The target was a STAS domain-containing protein from Streptomyces, or possibly one domain of it. Its binding site was a largely helical surface where hydrophobic side chains lay among charged and polar ones.

Target sequence: MQRRDSDHHSLRIQHTLYPAAYLLRLIGDTHPTSHELAAAFQHADAWALPLIVDLSALGFGDEELLRRLLHAHRTGLTLIGPISDSFQRRLDTTGVTDLFTIRPTLDAALDSPGRGRR

Starting nanobody sequence: QVQLQESGGGLVQAGGSLRLSCAASGSIFSILAMGWYRQAPGKQRELLASILDNGRITYADSVKDRFTISRDNAKNTVYLQINSLKPEDTAVYYCNSIQFVSGDGVGFYWGQGTQVTVSS

The two are predicted to dock like this:
């Protein structure tokens, strides 16, 4: 009897609205059958604010997460690290790491959603 | 619905050069990135170079002094100039494109590959 299969890699998503940004904090692992990832990005997009995605508590991130980050990049995206080894490898092997702005903390992400204002 | 067509591969002696081309066609929207990969027999596919829509270019350390990626946006074509070729560069070379698709999607597209064989 294996409880590991019935427990599935779970994903929790925390939403926080700031005056100039919308924050999604991803906690756990993503997988192809997770509908809450799509819903969260769609909900965030409805606010028409720059998006901050905190990946510091993310373990495994699948290709669908990468596709959504790439889509969000076009309209304004900042990531909060550190990025897990497995997801960093996905970014690097896909060749898109340098597309993303990655900040070490929420405060840093909130201070410079536009990169030229330090 | 996006097609990538590689060309320019072939047999070349060590020390030689080739220019690989990859033309994108079909339902092309905004391209986020194009890149070149290679896979030798029994090896994993490895990224060689990428060029992003923000203009950033990345090279693998193993090739950055010998390979140059460039792009012609008017032709939706990316090039890889591969110089000072060595027998260990023998592989199938693949083009990749990452782009927006209709709706809110992002598509990853691969070419069929072009063989590069470097004889000693």
């Amino acid at each position: 009897m294996q409880r590991r299969d019935s427990d599935h890699h779970s994903l929790r998503i925390q939403h926080t609205l700031y005056p100039a940004a919308y924050l999604l904090r991803l906690i756990g692992d993503t997988h192809p059958t997770s509908h809450e990832l799509a819903a969260a990005f769609q909900h965030a997009d409805a606010w028409a604010l720059p998006l901050i995605v905190d990946l510091s508590a993310l373990g495994f991130g699948d290709e669908e997460l990468l596709r959504r980050l790439l889509h969000a990049h076009r309209t304004g995206l900042t990531l909060i690290g550190p990025i897990s080894d497995s997801f960093q490898r996905r970014l690097d092997t896909t060749g898109v790491t340098d597309l993303f702005t990655i900040r070490p903390t929420l405060d840093a992400a909130l201070d410079s959603p536009g990169r030229g204002r330090r | 619905q996006v097609q990538l067509q590689e060309s320019g591969g072939g047999l070349v002696q060590a020390g030689g050069s080739l220019r690989l081309s990859c033309a994108a066609s079909g339902s092309i929207f905004s391209i986020l990135a194009m890149g070149w990969y290679r896979q030798a027999p029994g090896k994993q596919r490895e990224l060689l170079a990428s060029i992003l829509d923000n203009g950033r270019i990345t090279y693998a350390d193993s090739v950055k002094d010998r390979f140059t990626i460039s792009r012609d946006n008017a032709k939706n074509t990316v090039y890889l100039q591969i110089n000072s070729l060595k027998p260990e560069d023998t592989a199938v070379y693949y083009c990749n494109s990452i782009q927006f698709v209709s709706g809110d999607g992002v598509g990853f597209y691969w070419g069929q590959g072009t063989q590069v064989t470097v004889s000693s």

Every structure and binding effect described here came from computation rather than measurement. Residues are numbered sequentially along each chain, not by an antibody scheme.

The site spanned the target's Leu66 to Arg74 and Asp92 to Leu99, plus Arg117 in a loop. The nanobody's CDR1 and CDR3 loops faced mainly the first stretch, while CDR2 and framework residue Tyr37 faced the second. All substitutions were in the nanobody, and each mutant was compared with the reference, the best design up to that point.

The first mutant carried Leu32→Ile in CDR1, where the leucine rested against the target's Leu70. A predicted gain made it the reference. Isoleucine kept that contact, and the nanobody's Asp53 acquired a hydrogen bond to the target's His73. Branching closer to the backbone may have adjusted the fit while preserving hydrophobic character.

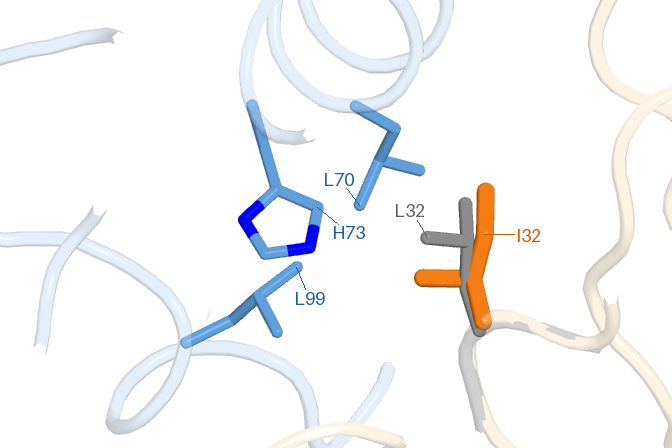
Leu32→Ile near Leu70, His73 and Leu99, with the old side chain in gray, the new one in orange and target residues in blue. Each close-up shows one of several predicted models, with close polar atoms joined by dashes; only those that persist from model to model count as bonds in the text.

Ala33→Tyr in CDR1 was paired with Gly105→Asn in CDR3, replacing small residues that grazed the target's Val96 and His71, respectively. The result was a large predicted loss, and the complex could not be modelled reliably. Tyrosine may have been too bulky for the space, but neither substitution was tested alone.

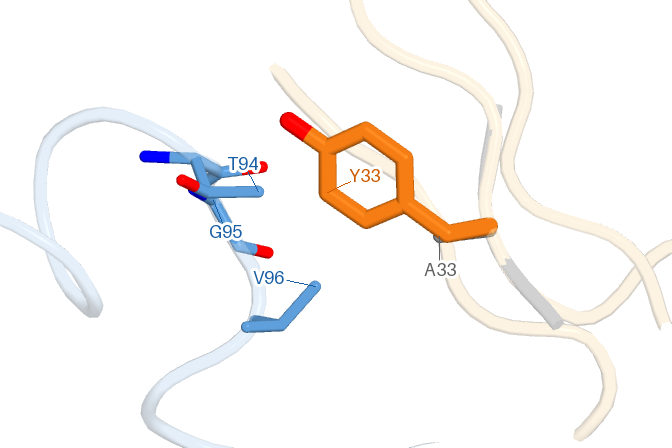
Ala33→Tyr, laid onto the reference's pose, near the target's Thr94, Gly95 and Val96.

Next came Ser30→Glu in CDR1 and Ser102→Glu in CDR3. Ser30 only brushed the target's Arg74 in the reference, and Ser102 had no lasting contact. The pair was predicted to boost binding, and both were carried forward. Glu30 formed a salt bridge with Arg74, while Glu102 stayed clear of the target. Added negative charge plausibly suited this arginine-rich surface, although the two contributions could not be separated.

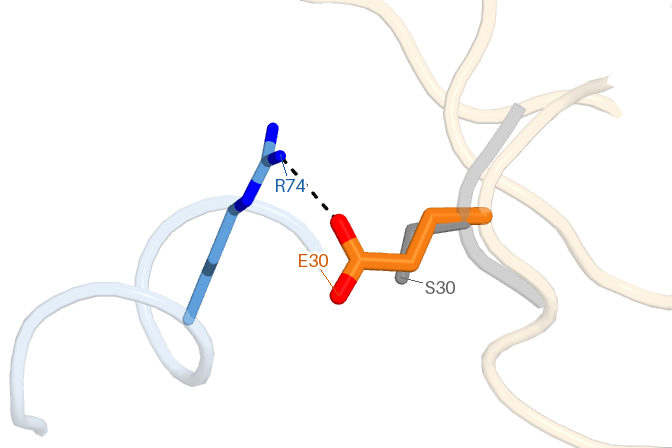
Ser30→Glu beside the target's Arg74.

Ile32→Phe changed the CDR1 residue lying against the target's Leu70, and Gly107→Pro changed a CDR3 residue that skimmed its Arg67. Predicted binding fell sharply. Phe32 reached the target's Arg74 as well as Leu70, but Pro107 made no stable contact, and the nanobody's Asp104 lost its hold on the target's His71. Proline restricts the backbone and may have bent CDR3 away, or the larger ring may have shifted the interface.

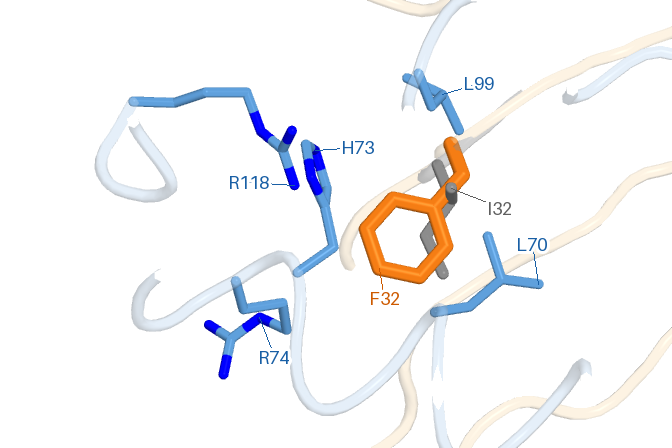
Ile32→Phe with the target's Leu70, His73, Arg74, Leu99 and Arg118.

Another mutant combined Ser50→Tyr with Phe100→Leu. In CDR2, Ser50 sat against the target's Gly95 and hydrogen-bonded to its backbone, while in CDR3, Phe100 leaned on the target's His71 and Arg74. A large predicted loss followed, with no dependable binding arrangement. Leucine lacks the flat face that suits histidine and arginine, and a rigid tyrosine may have crowded Gly95, so either could have been responsible.

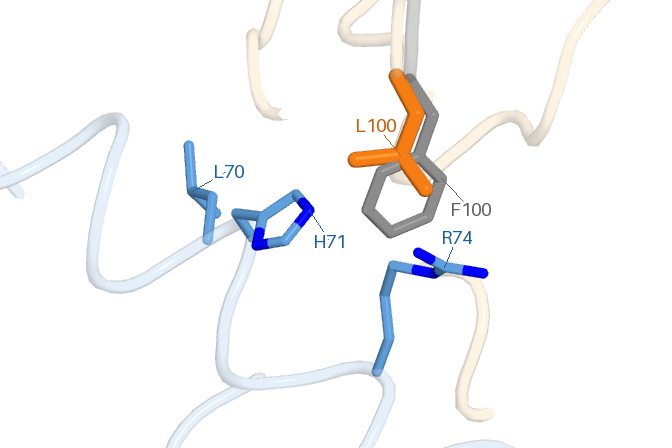
Phe100→Leu near the target's Leu70, His71 and Arg74.

Asp53→Ser altered a CDR2 residue in faint contact with the target's His73 and Leu99. It came with Phe108→Tyr in CDR3, where the ring nestled among the target's Leu66, Arg67, Leu70 and Thr94. Together they were predicted to diminish binding. Ser53 just grazed Leu99, and Tyr108 retained only Arg67. The added hydroxyl may have fitted poorly beside the leucines, though removing the aspartate's charge could also have mattered.

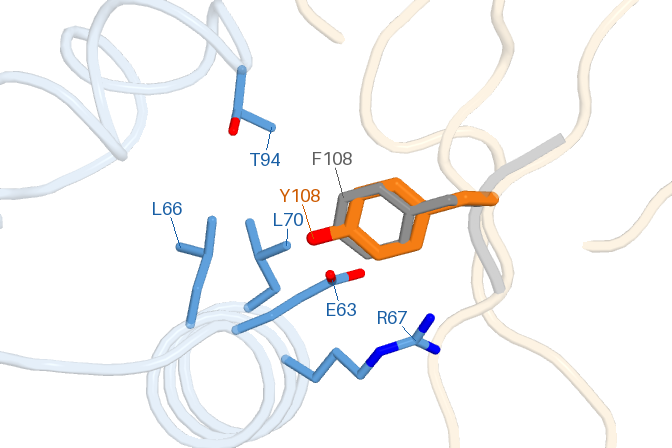
Phe108→Tyr with the target's Glu63, Leu66, Arg67, Leu70 and Thr94.

Asp104→Lys and Val106→Leu both lay in CDR3. Asp104 touched the target's His71 and bonded to it through its own backbone, while Val106 covered the target's Leu70 and His71 and made a backbone hydrogen bond to Arg67. This mutant gave a predicted loss. Lys104 disengaged, and Leu106 lay against Arg67 and Leu70 without the hydrogen bond. The nanobody's Ile32 also left Leu70. A positive charge near the target's arginines, or a longer side chain at 106, may have displaced the loop.

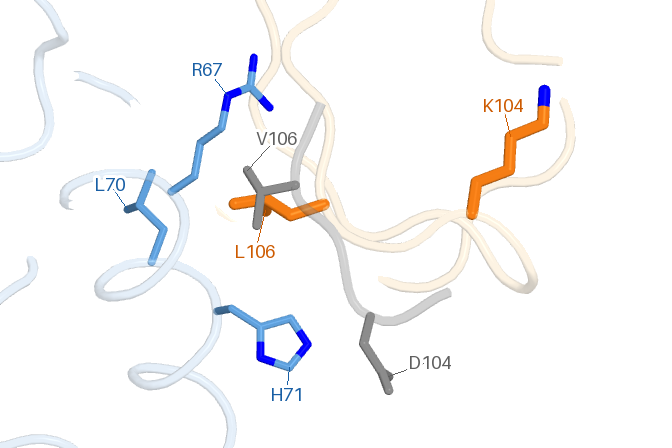
Val106→Leu and Asp104→Lys beside the target's Arg67, Leu70 and His71.

Ser50→Arg was tested alone, replacing the CDR2 serine bonded to the target's Gly95 backbone. It was predicted to diminish binding. Arginine still touched Gly95 but hydrogen-bonded to the backbone of the neighbouring Thr94, and the nanobody's Thr58 lost a hydrogen bond to the target's Asp98. The broad guanidinium group may have been awkward to accommodate.

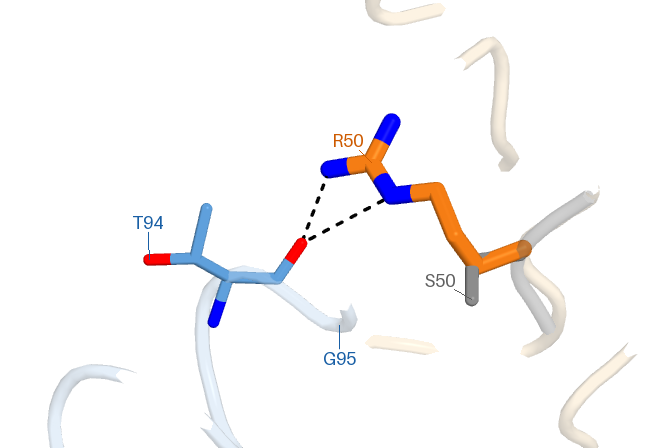
Ser50→Arg beside the target's Thr94 and Gly95.

Also in CDR2, Leu52→Glu was combined with Asn54→Phe. Leu52 lay across the target's Val96, Asp98 and Leu99, and Asn54 hydrogen-bonded to the Asp98 backbone. The predicted loss was large. Glu52 kept only Leu99, Phe54 traded its hydrogen bond for contact with the target's Arg117, and the nanobody's Thr58 again let go of Asp98. Glutamate probably suited neither the hydrophobic patch nor the nearby acid, and phenylalanine's side chain could not replace asparagine's polar bond.

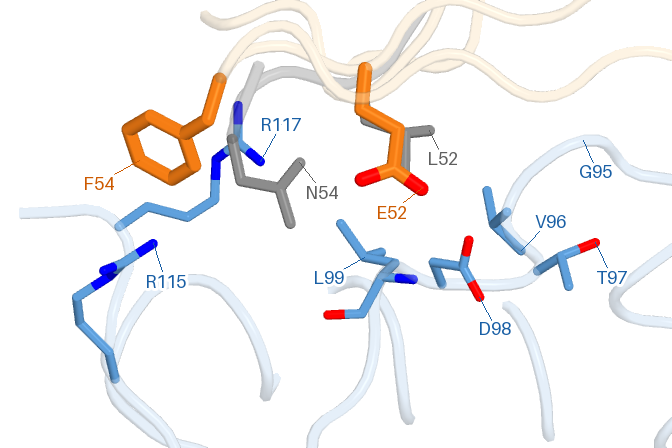
Leu52→Glu and Asn54→Phe with the target's Gly95 to Leu99, Arg115 and Arg117.

Ser50→Lys and Gly105→Glu replaced the CDR2 serine bonded to the target's Gly95 and the CDR3 glycine that brushed its His71. With a predicted gain, this mutant became the reference. Lys50 touched Gly95 and bonded to the Thr94 backbone, while the nanobody's Thr58 lost its bond to the target's Asp98. Glu105 remained peripheral, but neighbouring Asp104 added a hydrogen bond to His71 and a salt bridge to the target's Arg74. Lysine made the same contacts that arginine had, so contacts alone did not explain their opposite outcomes.

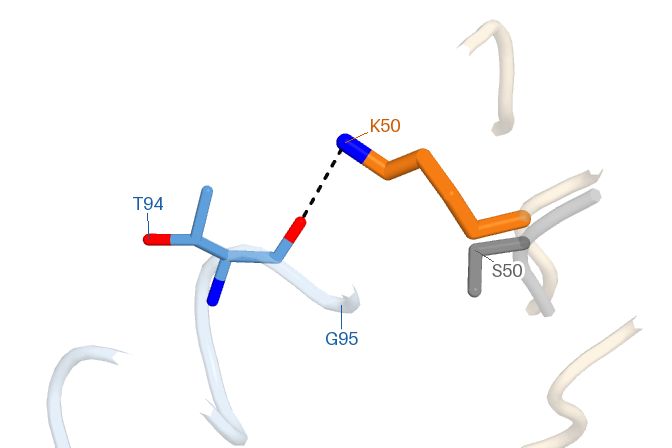
Ser50→Lys beside the target's Thr94 and Gly95.

Glu30→Gln neutralized the CDR1 partner of the target's Arg74, while Val106→Asn changed the CDR3 residue covering its Leu70 and His71 and bonded to Arg67. The combination was predicted to diminish binding greatly. Gln30 touched Arg74 without a salt bridge, Asn106 merely rested on Arg67, and the nanobody's Asp104 came away from His71. New contacts elsewhere did not compensate. A polar amide may have been a poor cover for Leu70.

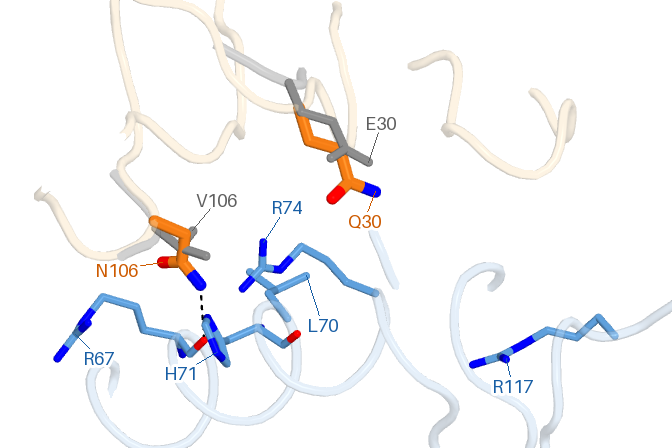
Val106→Asn and Glu30→Gln with the target's Arg67, Leu70, His71, Arg74 and Arg117.

Asp53→Glu was then paired with Phe108→Leu. By now Asp53 in CDR2 hydrogen-bonded to the target's His73 and formed a salt bridge with Arg117, while Phe108 in CDR3 touched the target's Leu66, Arg67 and Leu70. A large predicted loss resulted. Glu53 preserved the aspartate's interactions and also reached the target's Leu99, whereas Leu108 kept only Arg67. The lost leucine contacts, also seen with tyrosine, made position 108 the likelier cause.

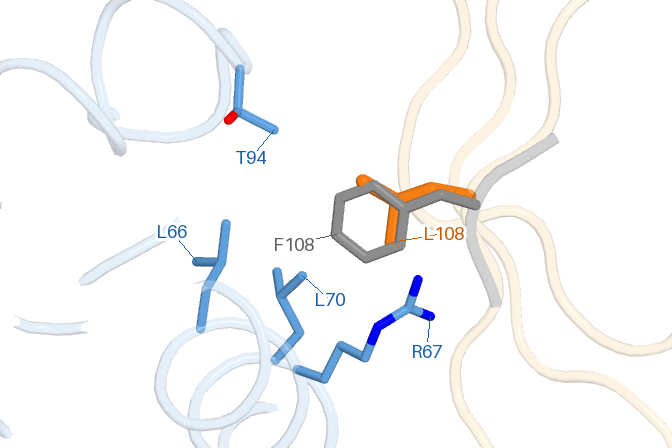
Phe108→Leu with the target's Leu66, Arg67, Leu70 and Thr94.

Glu105→Gly restored the original CDR3 residue at a position that only skimmed the target's His71. Predicted binding was essentially unchanged, and the reference kept Glu105. Glycine skimmed His71 too, although the nanobody's Asp104 lost its added hydrogen bond and salt bridge. Those bonds apparently contributed little, and the earlier gain probably came from Lys50, whose slimmer tip may have fitted better than arginine's.

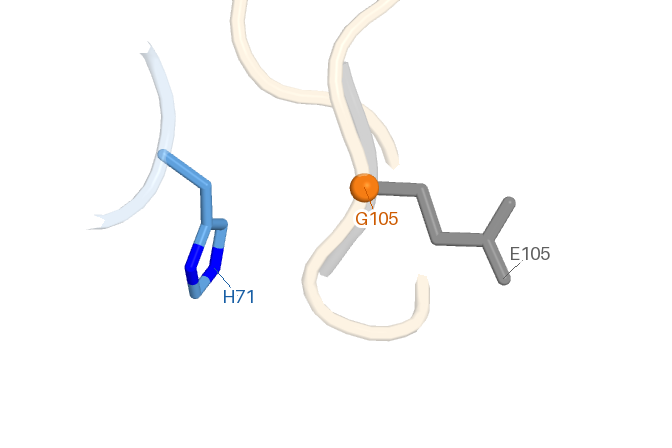
Glu105→Gly near the target's His71.

Glu30→Gly removed the CDR1 side chain that formed a salt bridge with the target's Arg74. The predicted effect was neutral, so Glu30 stayed. Gly30 had no lasting contact, and Asp104 again lost its added bonds. However, the nanobody's Ile31 made a backbone hydrogen bond to Arg74, and Ile32 and Asp53 settled against the target's His73. The salt bridge therefore seemed dispensable or replaceable, which pointed to Asn106 as the likelier cause of the Gln30/Asn106 mutant's loss.

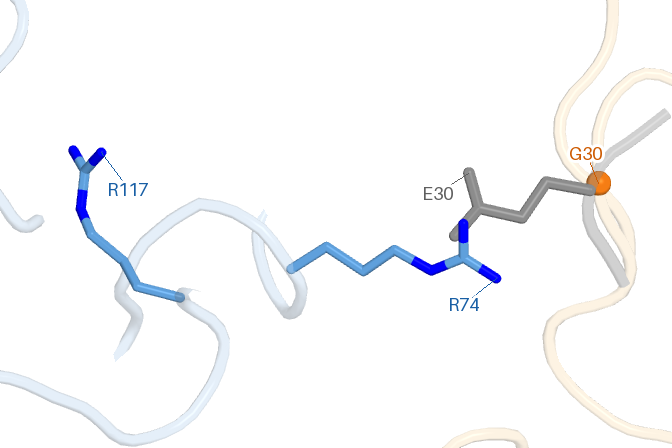
Glu30→Gly with the target's Arg74 and Arg117.

Within CDR3, Asp104→Gly and Phe108→Pro replaced the residue bonded to the target's His71 and Arg74 and the ring lying on its Leu66, Arg67 and Leu70. They brought a large predicted loss and left the binding mode uncertain. Removing both side chains while altering backbone flexibility probably undermined the loop's grip.

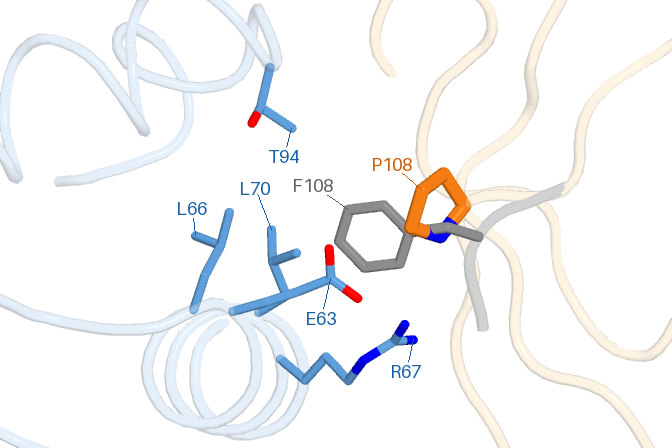
Phe108→Pro, laid onto the reference's pose, near the target's Glu63, Leu66, Arg67, Leu70 and Thr94.

Asn54→Asp changed the CDR2 residue that bonded to the target's Asp98 backbone and touched Leu99. Alongside it, Ile98→Pro changed a CDR3 residue lightly contacting the target's Leu70, Thr94 and Val96. Predicted binding dropped steeply, and no trustworthy complex emerged. Aspartate may have repelled Asp98, or proline may have distorted the base of CDR3.

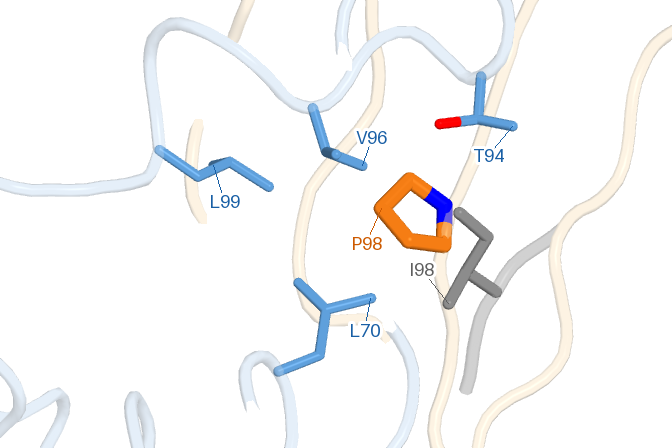
Ile98→Pro near the target's Leu70, Thr94, Val96 and Leu99.

Ile98→Thr and Glu105→Tyr replaced CDR3 residues that grazed, respectively, the target's Leu70, Thr94 and Val96 and its His71. This mutant showed a large predicted loss and could not be placed reliably on the target. Such light contacts did not explain the result, though threonine may have weakened hydrophobic support beneath the loop, or tyrosine may have crowded it.

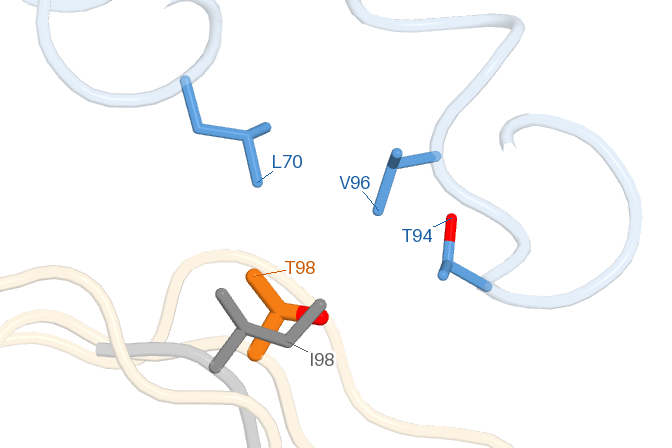
Ile98→Thr near the target's Leu70, Thr94 and Val96.

The best design overall carried Ser30→Glu, Leu32→Ile, Ser50→Lys, Ser102→Glu and Gly105→Glu. It showed a large predicted gain over the starting nanobody, and its interface was modelled with confidence.

Final nanobody sequence: QVQLQESGGGLVQAGGSLRLSCAASGSIFEIIAMGWYRQAPGKQRELLAKILDNGRITYADSVKDRFTISRDNAKNTVYLQINSLKPEDTAVYYCNSIQFVEGDEVGFYWGQGTQVTVSS

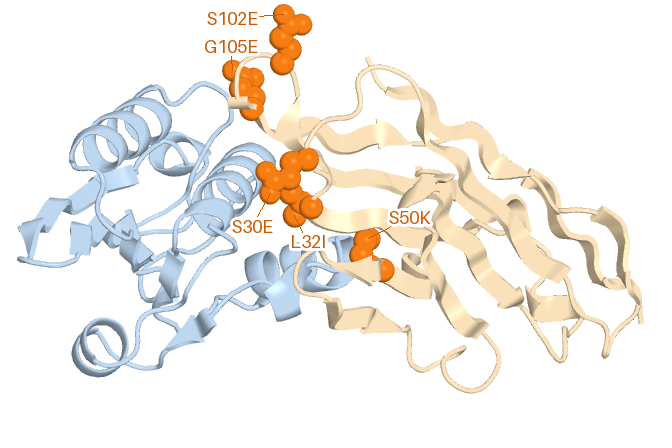
The final complex, with the target in pale blue, the nanobody in pale orange and side chains that differ from the start as orange spheres.

For this target, the predictions favored hydrophobic cover around Leu70, supplied by the nanobody's Ile32, compact Val106 and aromatic Phe108, with Phe100 against the target's His71 and Arg74. On the other stretch, they favored nonpolar Leu52 over the target's Val96 and Leu99, and hydrogen bonds to the target's backbone from Tyr37, Lys50, Asn54 and Arg56. At position 50, lysine was preferred to serine and arginine.

Acidic nanobody residues at 53 and 104 complemented the target's histidines and arginines, while those at 30 and 105 could each be removed without a clear predicted cost. The predictions argued against prolines in CDR3, polar replacements at 52, 98 and 106, a bulky ring at 33, positive charge at 104 and replacing either CDR3 phenylalanine. Those cautions came from paired substitutions, so each applied more firmly to the combination than to either position alone.